How does a small helical protein get a grip on exposed strands and a polar loop? That is the problem posed by this site on MraZ, a transcriptional regulator from a gammaproteobacterium. Backbone groups need hydrogen-bond partners, nonpolar patches need cover, and charged side chains lie among both.

The target sequence: MFQGVTHLTLDDKGRFAMPSRFRDEILASCDGLLTLTVDPDQCMLIYPRPVWEPIREHLMSATNMDPYVRRLQRTVGGYAEDCDMSRQGRISIPPSIRKQVGLDREVTMVGQGKKFEMWDTNLWDKKCDEWAKEDAFSGTGGEALAAFSL

The starting binder, with 70 residues: SKMRRIYLILRRIRSLRRQLRGAAEDAQRPDPEADEDDNEFYKEMNLNDQPAIRRRLRRARRRLRRVRAQ

The predicted pose of the binder on its target:
């Protein structure tokens, strides 16, 4: 179960160090086997490979005419790359993913239960400000809270 | 309320301090079974993470001072 917001940096080759708390769990549960891909919301997704595999199978077996599903197949499915974390926690982000989501040097990794999201930190800060303004302006916080009983 | 805002900022500061300590500890823990290049990379990146965390910590502390002064 991955939780929390963690601030990290990338080197010139798009590599980062997974914090030891998460590194140890990833090694213990999936032996460092990860898959990286993109999300429609302009962030990178980091999956343990066993978590990703059924998602990929479901996504890529869909044959419907829904344009949104086809877009997900082209992006989430098409950008996906297996990326093994080293024993010490090194992860190399493919240049295609880094360019697509706009990752530079400062990144923010967000735990999402069974996966992580990684955002460019400037974009993340901007999105958080926008979300705070939307909630305050629209008053929709009560509806979102009611949905938590999912 | 002013007190809830202070509480949330203090929570943020505690989280950032934990992250900074974690990066410092991670930079000092080579794995003798890991490849030497991998250990050197991990140390270097955990050191490089610290300035980014420190910048966010400074911002949070400035925000706390402003809220307390209101």
């Amino acid at each position: 179960m991955f939780q929390g917001v963690t601030h990290l940096t990338l080197d010139d080759k798009g590599r980062f160090a997974m914090p030891s708390r998460f590194r140890d769990e990833i090694l213990a549960s999936c032996d460092g086997l990860l898959t990286l891909t993109v999300d429609p919301d302009q962030c990178m997704l980091i999956y343990p490979r066993p978590v990703w595999e059924p998602i990929r199978e479901h996504l890529m077996s869909a044959t419907n005419m829904d344009p949104y599903v086809r877009r997900l197949q082209r992006t989430v499915g098409g950008y996906a790359e297996d990326c093994d974390m080293s024993r010490q926690g090194r992860i190399s982000i493919p240049p295609s993913i880094r360019k697509q989501v706009g990752l530079d040097r400062e990144v923010t990794m967000v735990g999402q239960g069974k996966k992580f999201e990684m955002w460019d930190t400037n974009l993340w800060d901007k999105k958080c400000d926008e979300w705070a303004k939307e909630d305050a302006f629209s008053g929709t916080g009560g509806e979102a809270l009611a949905a938590f009983s999912l | 309320s002013k007190m809830r805002r202070i509480y949330l900022i203090l929570r943020r500061i505690r989280s950032l301090r934990r992250q900074l300590r974690g990066a410092a500890e991670d930079a000092q823990r080579p794995d003798p079974e890991a490849d030497e290049d991998d250990n050197e990379f991990y140390k270097e990146m955990n050191l490089n993470d610290q300035p980014a965390i420190r910048r966010r910590l400074r911002r949070a502390r400035r925000r706390l001072r402003r809220v307390r002064a209101q």

Every structure and every change in binding described here is computed, not measured. All substitutions are in the binder, and each mutant is built on the running best and compared with it.

Q: Is the N48D mutant predicted to be a poorer binder than the starting design?

A: Yes, far poorer. Asn48, in the binder's second helix, only grazes the target's Thr9, yet with aspartate there the model cannot place the binder reliably. The added negative charge may be unwelcome, but so faint a contact does not explain the drop. Asn48 stays.

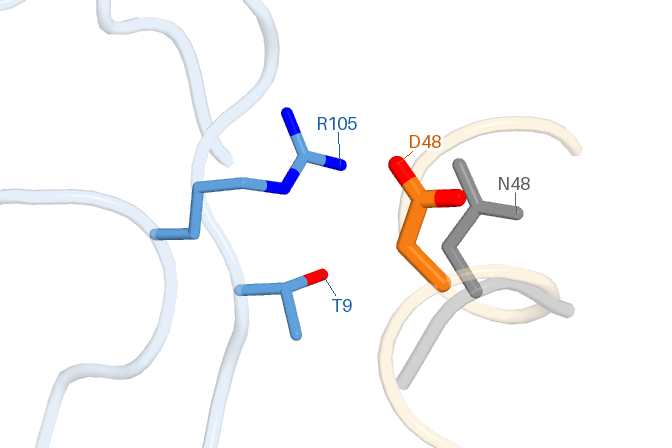
N48D laid onto the earlier pose near target Thr9 and Arg105, with the old side chain gray, the new one orange and target residues blue. Dashes in these pictures mark polar contacts in a single prediction; a bond that most other predictions lack is treated as absent in the text.

Q: What happens to predicted affinity with D26W/Y42R?

A: It falls steeply. Asp26, in the binder's first helix, hydrogen-bonds to the target's Ser20. Tyr42, in the second, lies against target Ala17, Met18, Gln88 and Gly89 and bonds to the backbone of Met18 and Ser20. The mutant has no dependable binding arrangement, and either substitution could be responsible. Neither is kept.

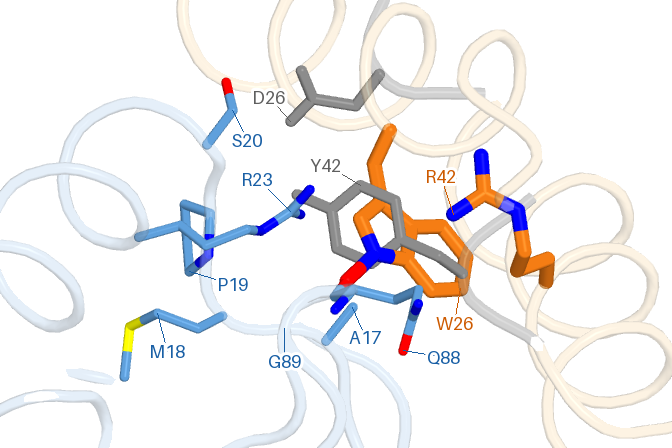
D26W/Y42R with target Ala17 through Ser20, Arg23, Gln88 and Gly89.

Q: With R56F, is modelled binding tightened or loosened?

A: Tightened, by the look of it. Arg56, in the binder's second helix, hydrogen-bonds to the target's His7 and forms a salt bridge with its Asp125. Phenylalanine gives up both and rests against His7, Thr121 and Asp125. A flat ring covering this patch seems worth more than the polar links, even though binder Tyr42 loses touch with target Met18. This becomes the running best.

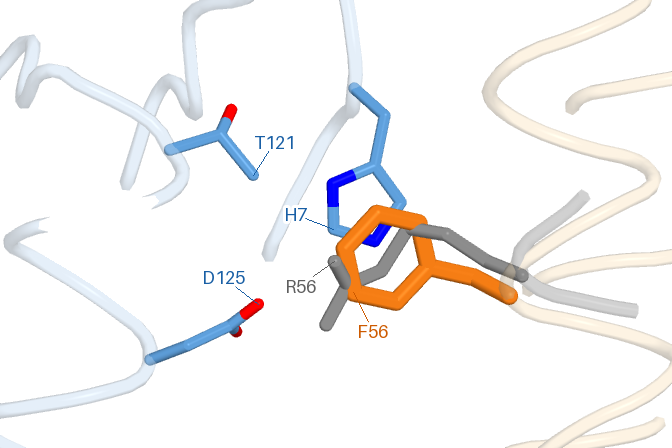
R56F with target His7, Thr121 and Asp125.

Q: Could you tell me whether R29H/N48S is expected to make a weaker binder?

A: Yes, a weaker one. The binder's loop residue Arg29 brushes target Ser20 and Gln88, while histidine brushes only Gln88. Ser48 gains a hydrogen bond to target Thr9, and binder Met45 reaches target Ala17. These changes do not obviously add up to a loss, and the blame cannot be divided. The pair is dropped.

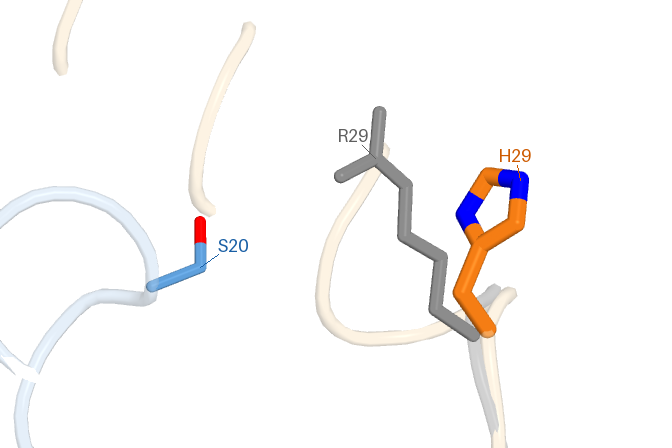
The R29H substitution beside target Ser20.

Q: Is the Y42E mutant a poorer predicted binder than the running best?

A: Yes, by a wide margin. Glutamate makes a salt bridge with the target's Arg23 and a hydrogen bond to its Gln88. However, it loses tyrosine's contact with target Ala17 and the bonds to the backbone of Met18 and Ser20. A charge pair is apparently a poor trade for a ring that fills space and holds a hydroxyl against the backbone. Tyr42 stays.

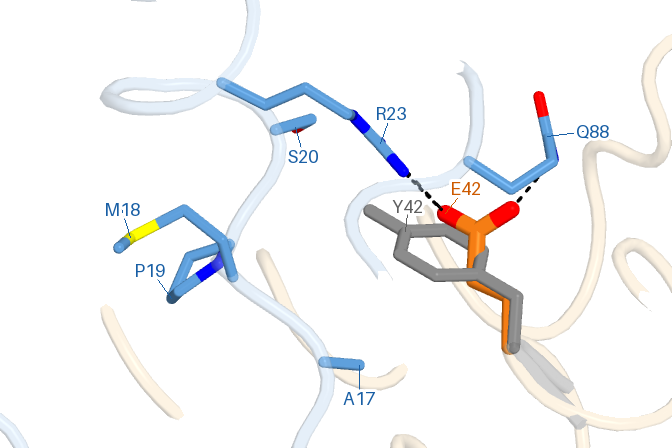
Y42E with target Ala17 through Ser20, Arg23 and Gln88.

Q: How does predicted affinity respond to N48S/D49N?

A: It rises. In the binder's second helix, Ser48 turns a glancing contact with target Thr9 into a hydrogen bond. Asn49 does what aspartate did, leaning on target Leu8 and bonding to Thr9's side chain and backbone, but without a charge. Binder Tyr42 also regains target Met18. The new bond or the neutral amide may help; this mutant cannot separate them. Both join the running best.

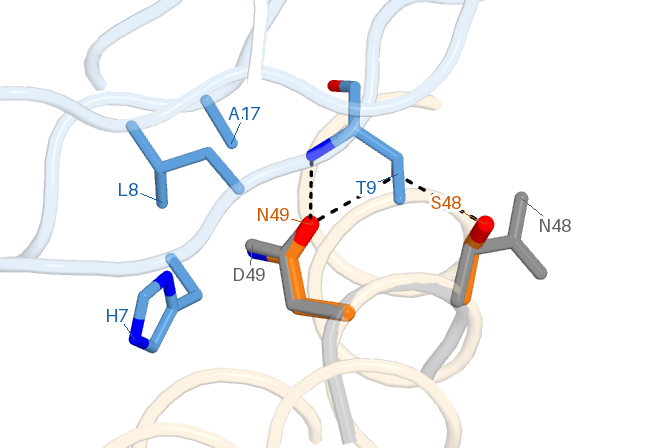
N48S/D49N with target His7, Leu8, Thr9 and Ala17.

Q: Does M45H tighten or loosen binding in the model?

A: It loosens it greatly. Met45, in the binder's second helix, nestles against the target's Leu10 and Asp11. With histidine, no trustworthy complex emerges. A rigid, polar ring probably cannot fit where a flexible, greasy chain does, so methionine is retained.

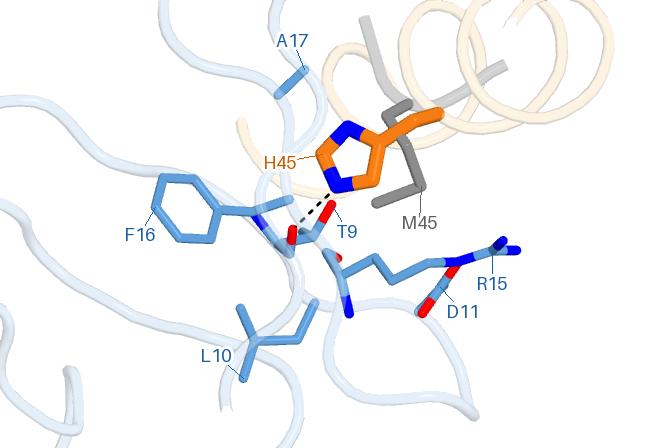
M45H with target Thr9 through Asp11 and Arg15 through Ala17.

Q: I wonder, does N39D make this a weaker binder in the prediction?

A: Yes, much weaker. Asn39, early in the binder's second helix, hydrogen-bonds to the target's Gln88, and with aspartate the binder's placement becomes uncertain. Aspartate has nearly the same shape but cannot donate a side-chain hydrogen bond, and it adds charge beside the binder's own Asp38. Either might matter. Asn39 stays.

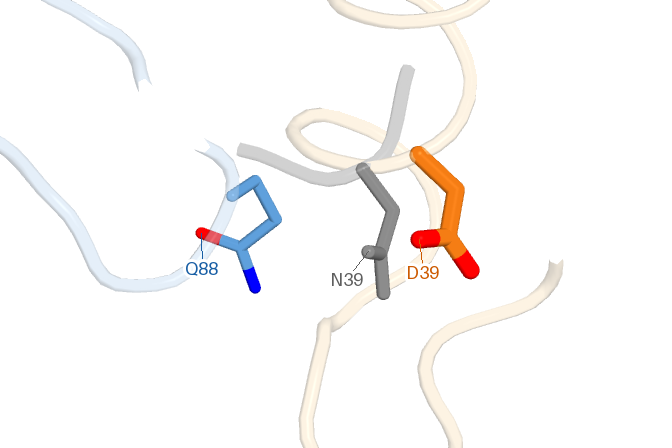
N39D beside target Gln88.

Q: Is the A52L mutant computed to bind more poorly than the running best?

A: No, it binds better in the model. Ala52, in the binder's second helix, hardly reaches target Thr9 and Glu106. Leucine extends to sit against His7, Leu8 and Glu106, plausibly filling a gap that a methyl group leaves open. Binder Met45 and Phe56 also pick up contact with target Ala17 and Asp125, respectively. Leu52 is carried forward.

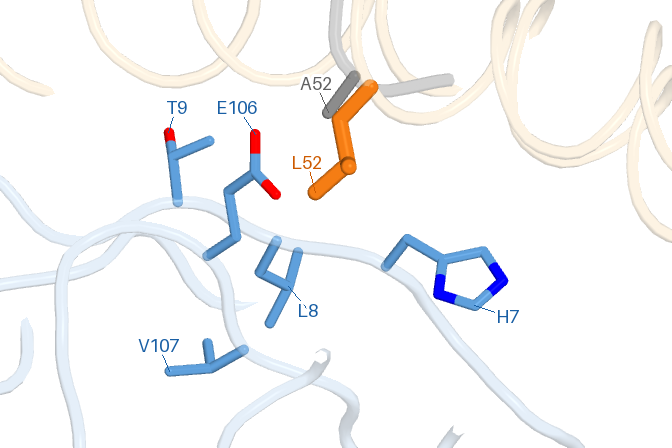
A52L with target His7, Leu8, Thr9, Glu106 and Val107.

Q: What change in predicted affinity follows from N49M/F56S?

A: It falls sharply. Met49 touches the target's Leu8 and Thr9 but cannot make asparagine's hydrogen bonds. Ser56 scarcely reaches target His7 and abandons Thr121 and Asp125. Binder Arg12 also lets go of target Val5, and binder Leu52 of His7. Both substitutions remove something plausibly useful, so neither takes sole blame, and neither is kept.

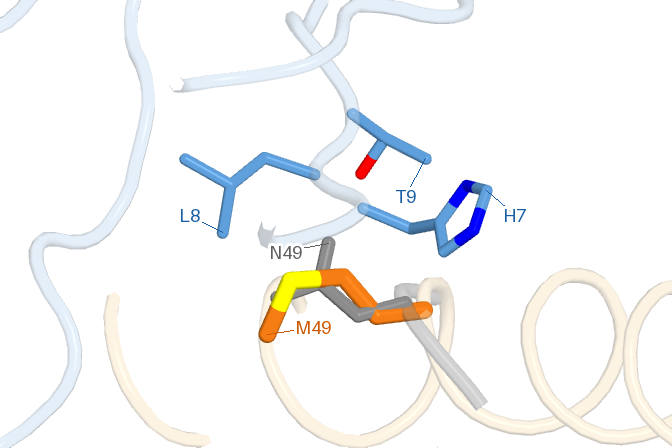
The N49M substitution with target His7, Leu8 and Thr9.

Q: With D26K/F56L, is the predicted grip tighter or looser?

A: Much looser, it appears. Lys26 still hydrogen-bonds to target Ser20 but loses the bond to its backbone. Leu56 keeps target His7 but misses Thr121 and Asp125, and binder Arg12 loses its hold on target Val5 and His7. Charge reversal, loss of the ring or both could be the cause. The running best is unchanged.

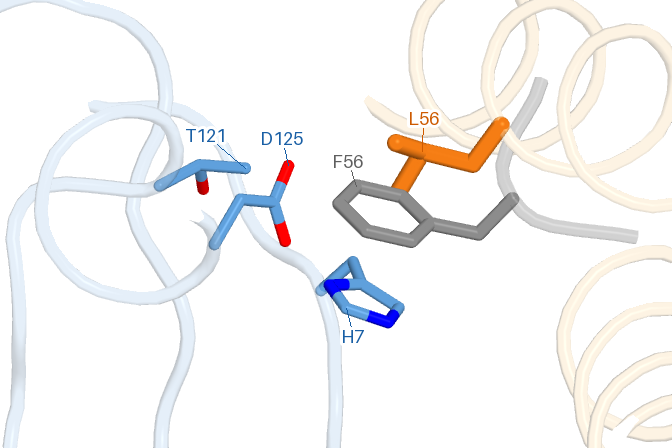
The F56L substitution with target His7, Thr121 and Asp125.

Q: Might you tell me whether R11F/F56Y weakens predicted binding?

A: Not weaker, just equivalent. Position 11, in the binder's first helix, makes no lasting target contact as arginine or phenylalanine. Tyr56 covers the same patch as Phe56 and adds a hydrogen bond to target Asp125, while binder Met45 slips off target Ala17. With no clear gain, the pair is set aside.

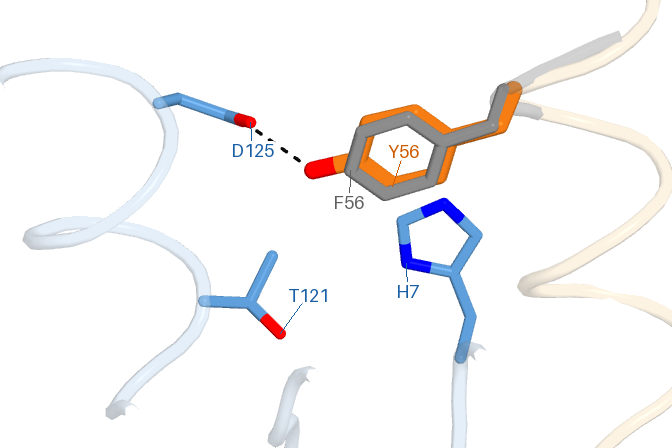
The F56Y half of R11F/F56Y, with target His7, Thr121 and Asp125.

Q: Is F56Y alone a poorer predicted binder than the running best?

A: No, an equivalent one. The ring again lies against target His7, Thr121 and Asp125, and the hydroxyl bonds to Asp125. That bond may only repay the cost of taking the groups out of water. This suggests that the ring is what counts, and that R11F had little effect in the previous mutant. Phe56 stays.

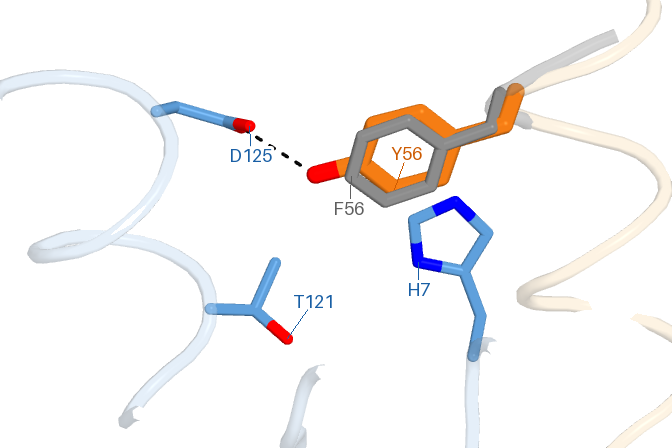
F56Y alone with target His7, Thr121 and Asp125.

Q: What does A34S do to predicted affinity?

A: It holds steady. Ala34, in the binder's loop, only skims the target's Arg87 and Gln88, and serine does the same. The hydroxyl finds no partner on the target, so there seems little to gain or lose. Alanine remains.

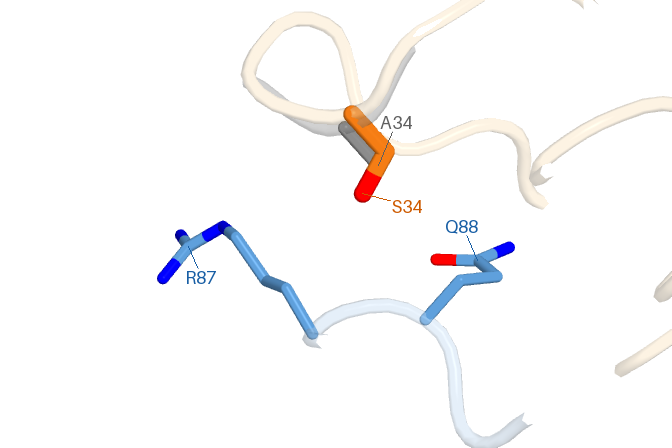
A34S with target Arg87 and Gln88.

Q: With Q19Y, is computed binding tightened or loosened?

A: Loosened, and badly. Gln19, in the binder's first helix, rests on target Thr6 and hydrogen-bonds to the backbone of Val5 and His7. With tyrosine the binder shifts, and the new side chain meets target Leu8, Thr9 and Ala17, bonding to the backbone of Thr9 and Ala17. Binder Arg12 trades its hydrogen bonds to target Val5 and His7 for a salt bridge with Asp125 and contact with His7, while binder Arg11 meets Val5. Glutamine's amide, both donor and acceptor, probably holds the helix in register with the strand. It stays.

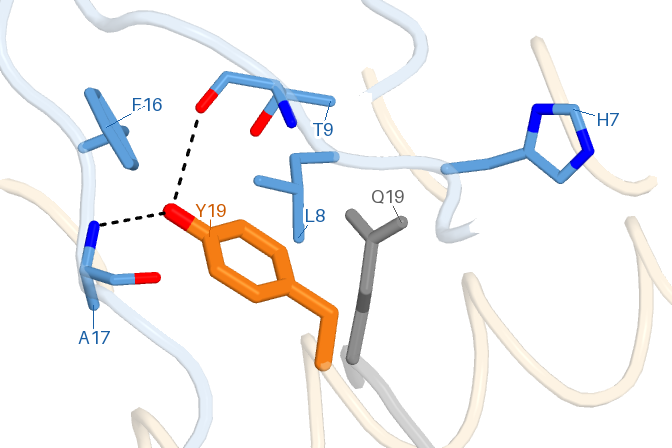
Q19Y, with the old binder laid onto the new pose, near target His7, Leu8, Thr9, Phe16 and Ala17.

Q: I am curious whether R11K is predicted to make a weaker binder.

A: No, it comes out about level. Neither arginine nor lysine at this binder position stays in contact with the target, and the positive charge is preserved. Arg11 is left in place.

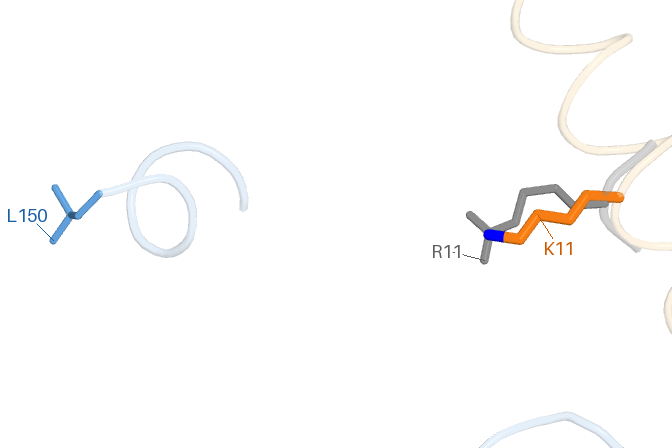
R11K with target Leu150.

Q: Is the E33L mutant expected to be a poorer binder than the running best?

A: No, a comparable one. Glu33, in the binder's loop, lies along the target's Arg87 and forms a salt bridge with it. Leucine keeps the contact and loses the bridge. That may cost little because binder Asp31 also pairs with Arg87. The substitution is not adopted.

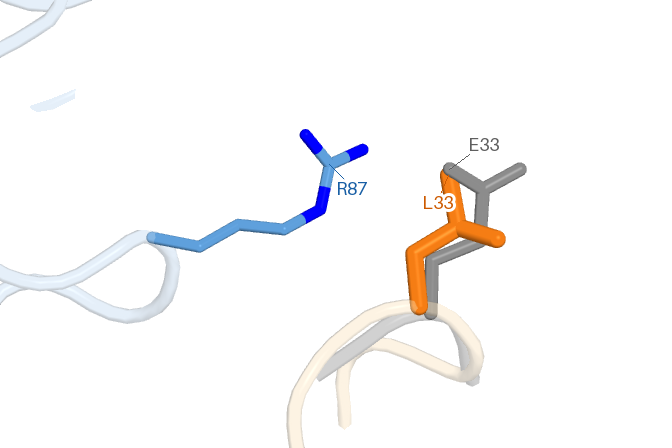
E33L beside target Arg87.

Q: How does predicted affinity change with E33D?

A: It hardly moves. Aspartate is shorter than glutamate but keeps both the contact and the salt bridge with target Arg87. Together with the leucine result, this suggests a forgiving position. Glu33 remains.

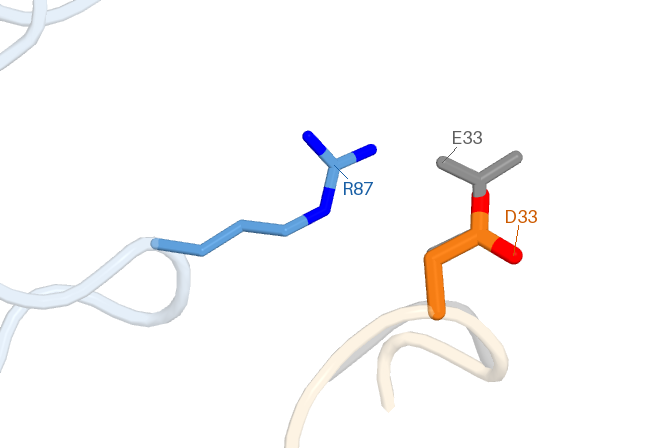
E33D beside target Arg87.

Q: Does F41W tighten or loosen modelled binding?

A: Seemingly neither. Phe41, in the binder's second helix, fits against target Arg15, Phe16, Ala17 and Arg90. Tryptophan keeps these neighbors and adds a hydrogen bond to target Asp11. Meanwhile, binder Asp38 loses its bond to the backbone of target Gln88, and binder Met45 loses target Thr9, so the changes may cancel. Phe41 stays.

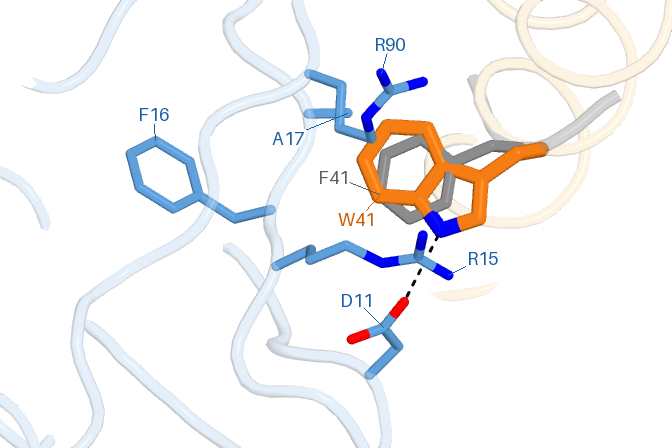
F41W with target Asp11, Arg15, Phe16, Ala17 and Arg90.

The best design overall carries N48S/D49N/A52L/R56F. It is predicted to bind far better than the start, with a confidently modelled interface.

Its sequence: SKMRRIYLILRRIRSLRRQLRGAAEDAQRPDPEADEDDNEFYKEMNLSNQPLIRRFLRRARRRLRRVRAQ

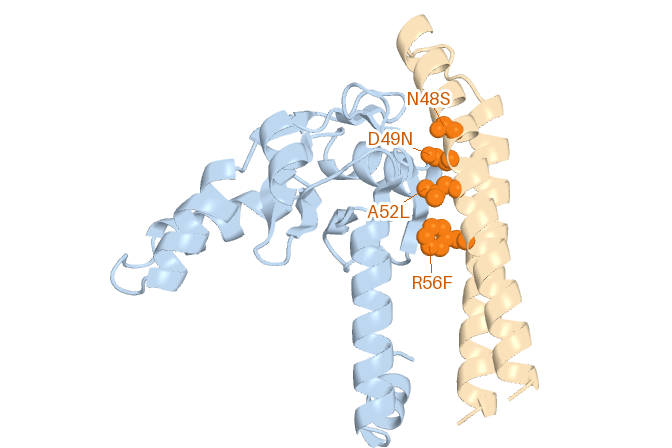
The whole final complex, with the target pale blue, the binder pale orange and side chains that differ from the start as orange spheres.

So what does this target want? The predictions favor nonpolar cover along the binder's second helix: an aromatic ring at 41, tyrosine at 42, methionine at 45, leucine at 52, and phenylalanine or tyrosine at 56. They also favor neutral hydrogen-bonding side chains, with binder Gln19 on the backbone of target Val5 and His7, binder Asn39 on target Gln88, and the binder's Ser48 and Asn49, as a pair, on target Thr9. Binder Asp26 is worth retaining at target Ser20, though it is never tested alone, and binder positions 11, 33 and 34 tolerate the changes tried.

The predictions argue against acids at binder positions 39, 42 and 48, histidine at 45 and tyrosine at 19. Losing the ring at 56 also looks risky, although serine and leucine appear there only alongside other substitutions. At this site, an extra salt bridge or hydrogen bond does not by itself promise tighter predicted binding, particularly when it costs a well-fitted ring or an existing hold on the target's backbone.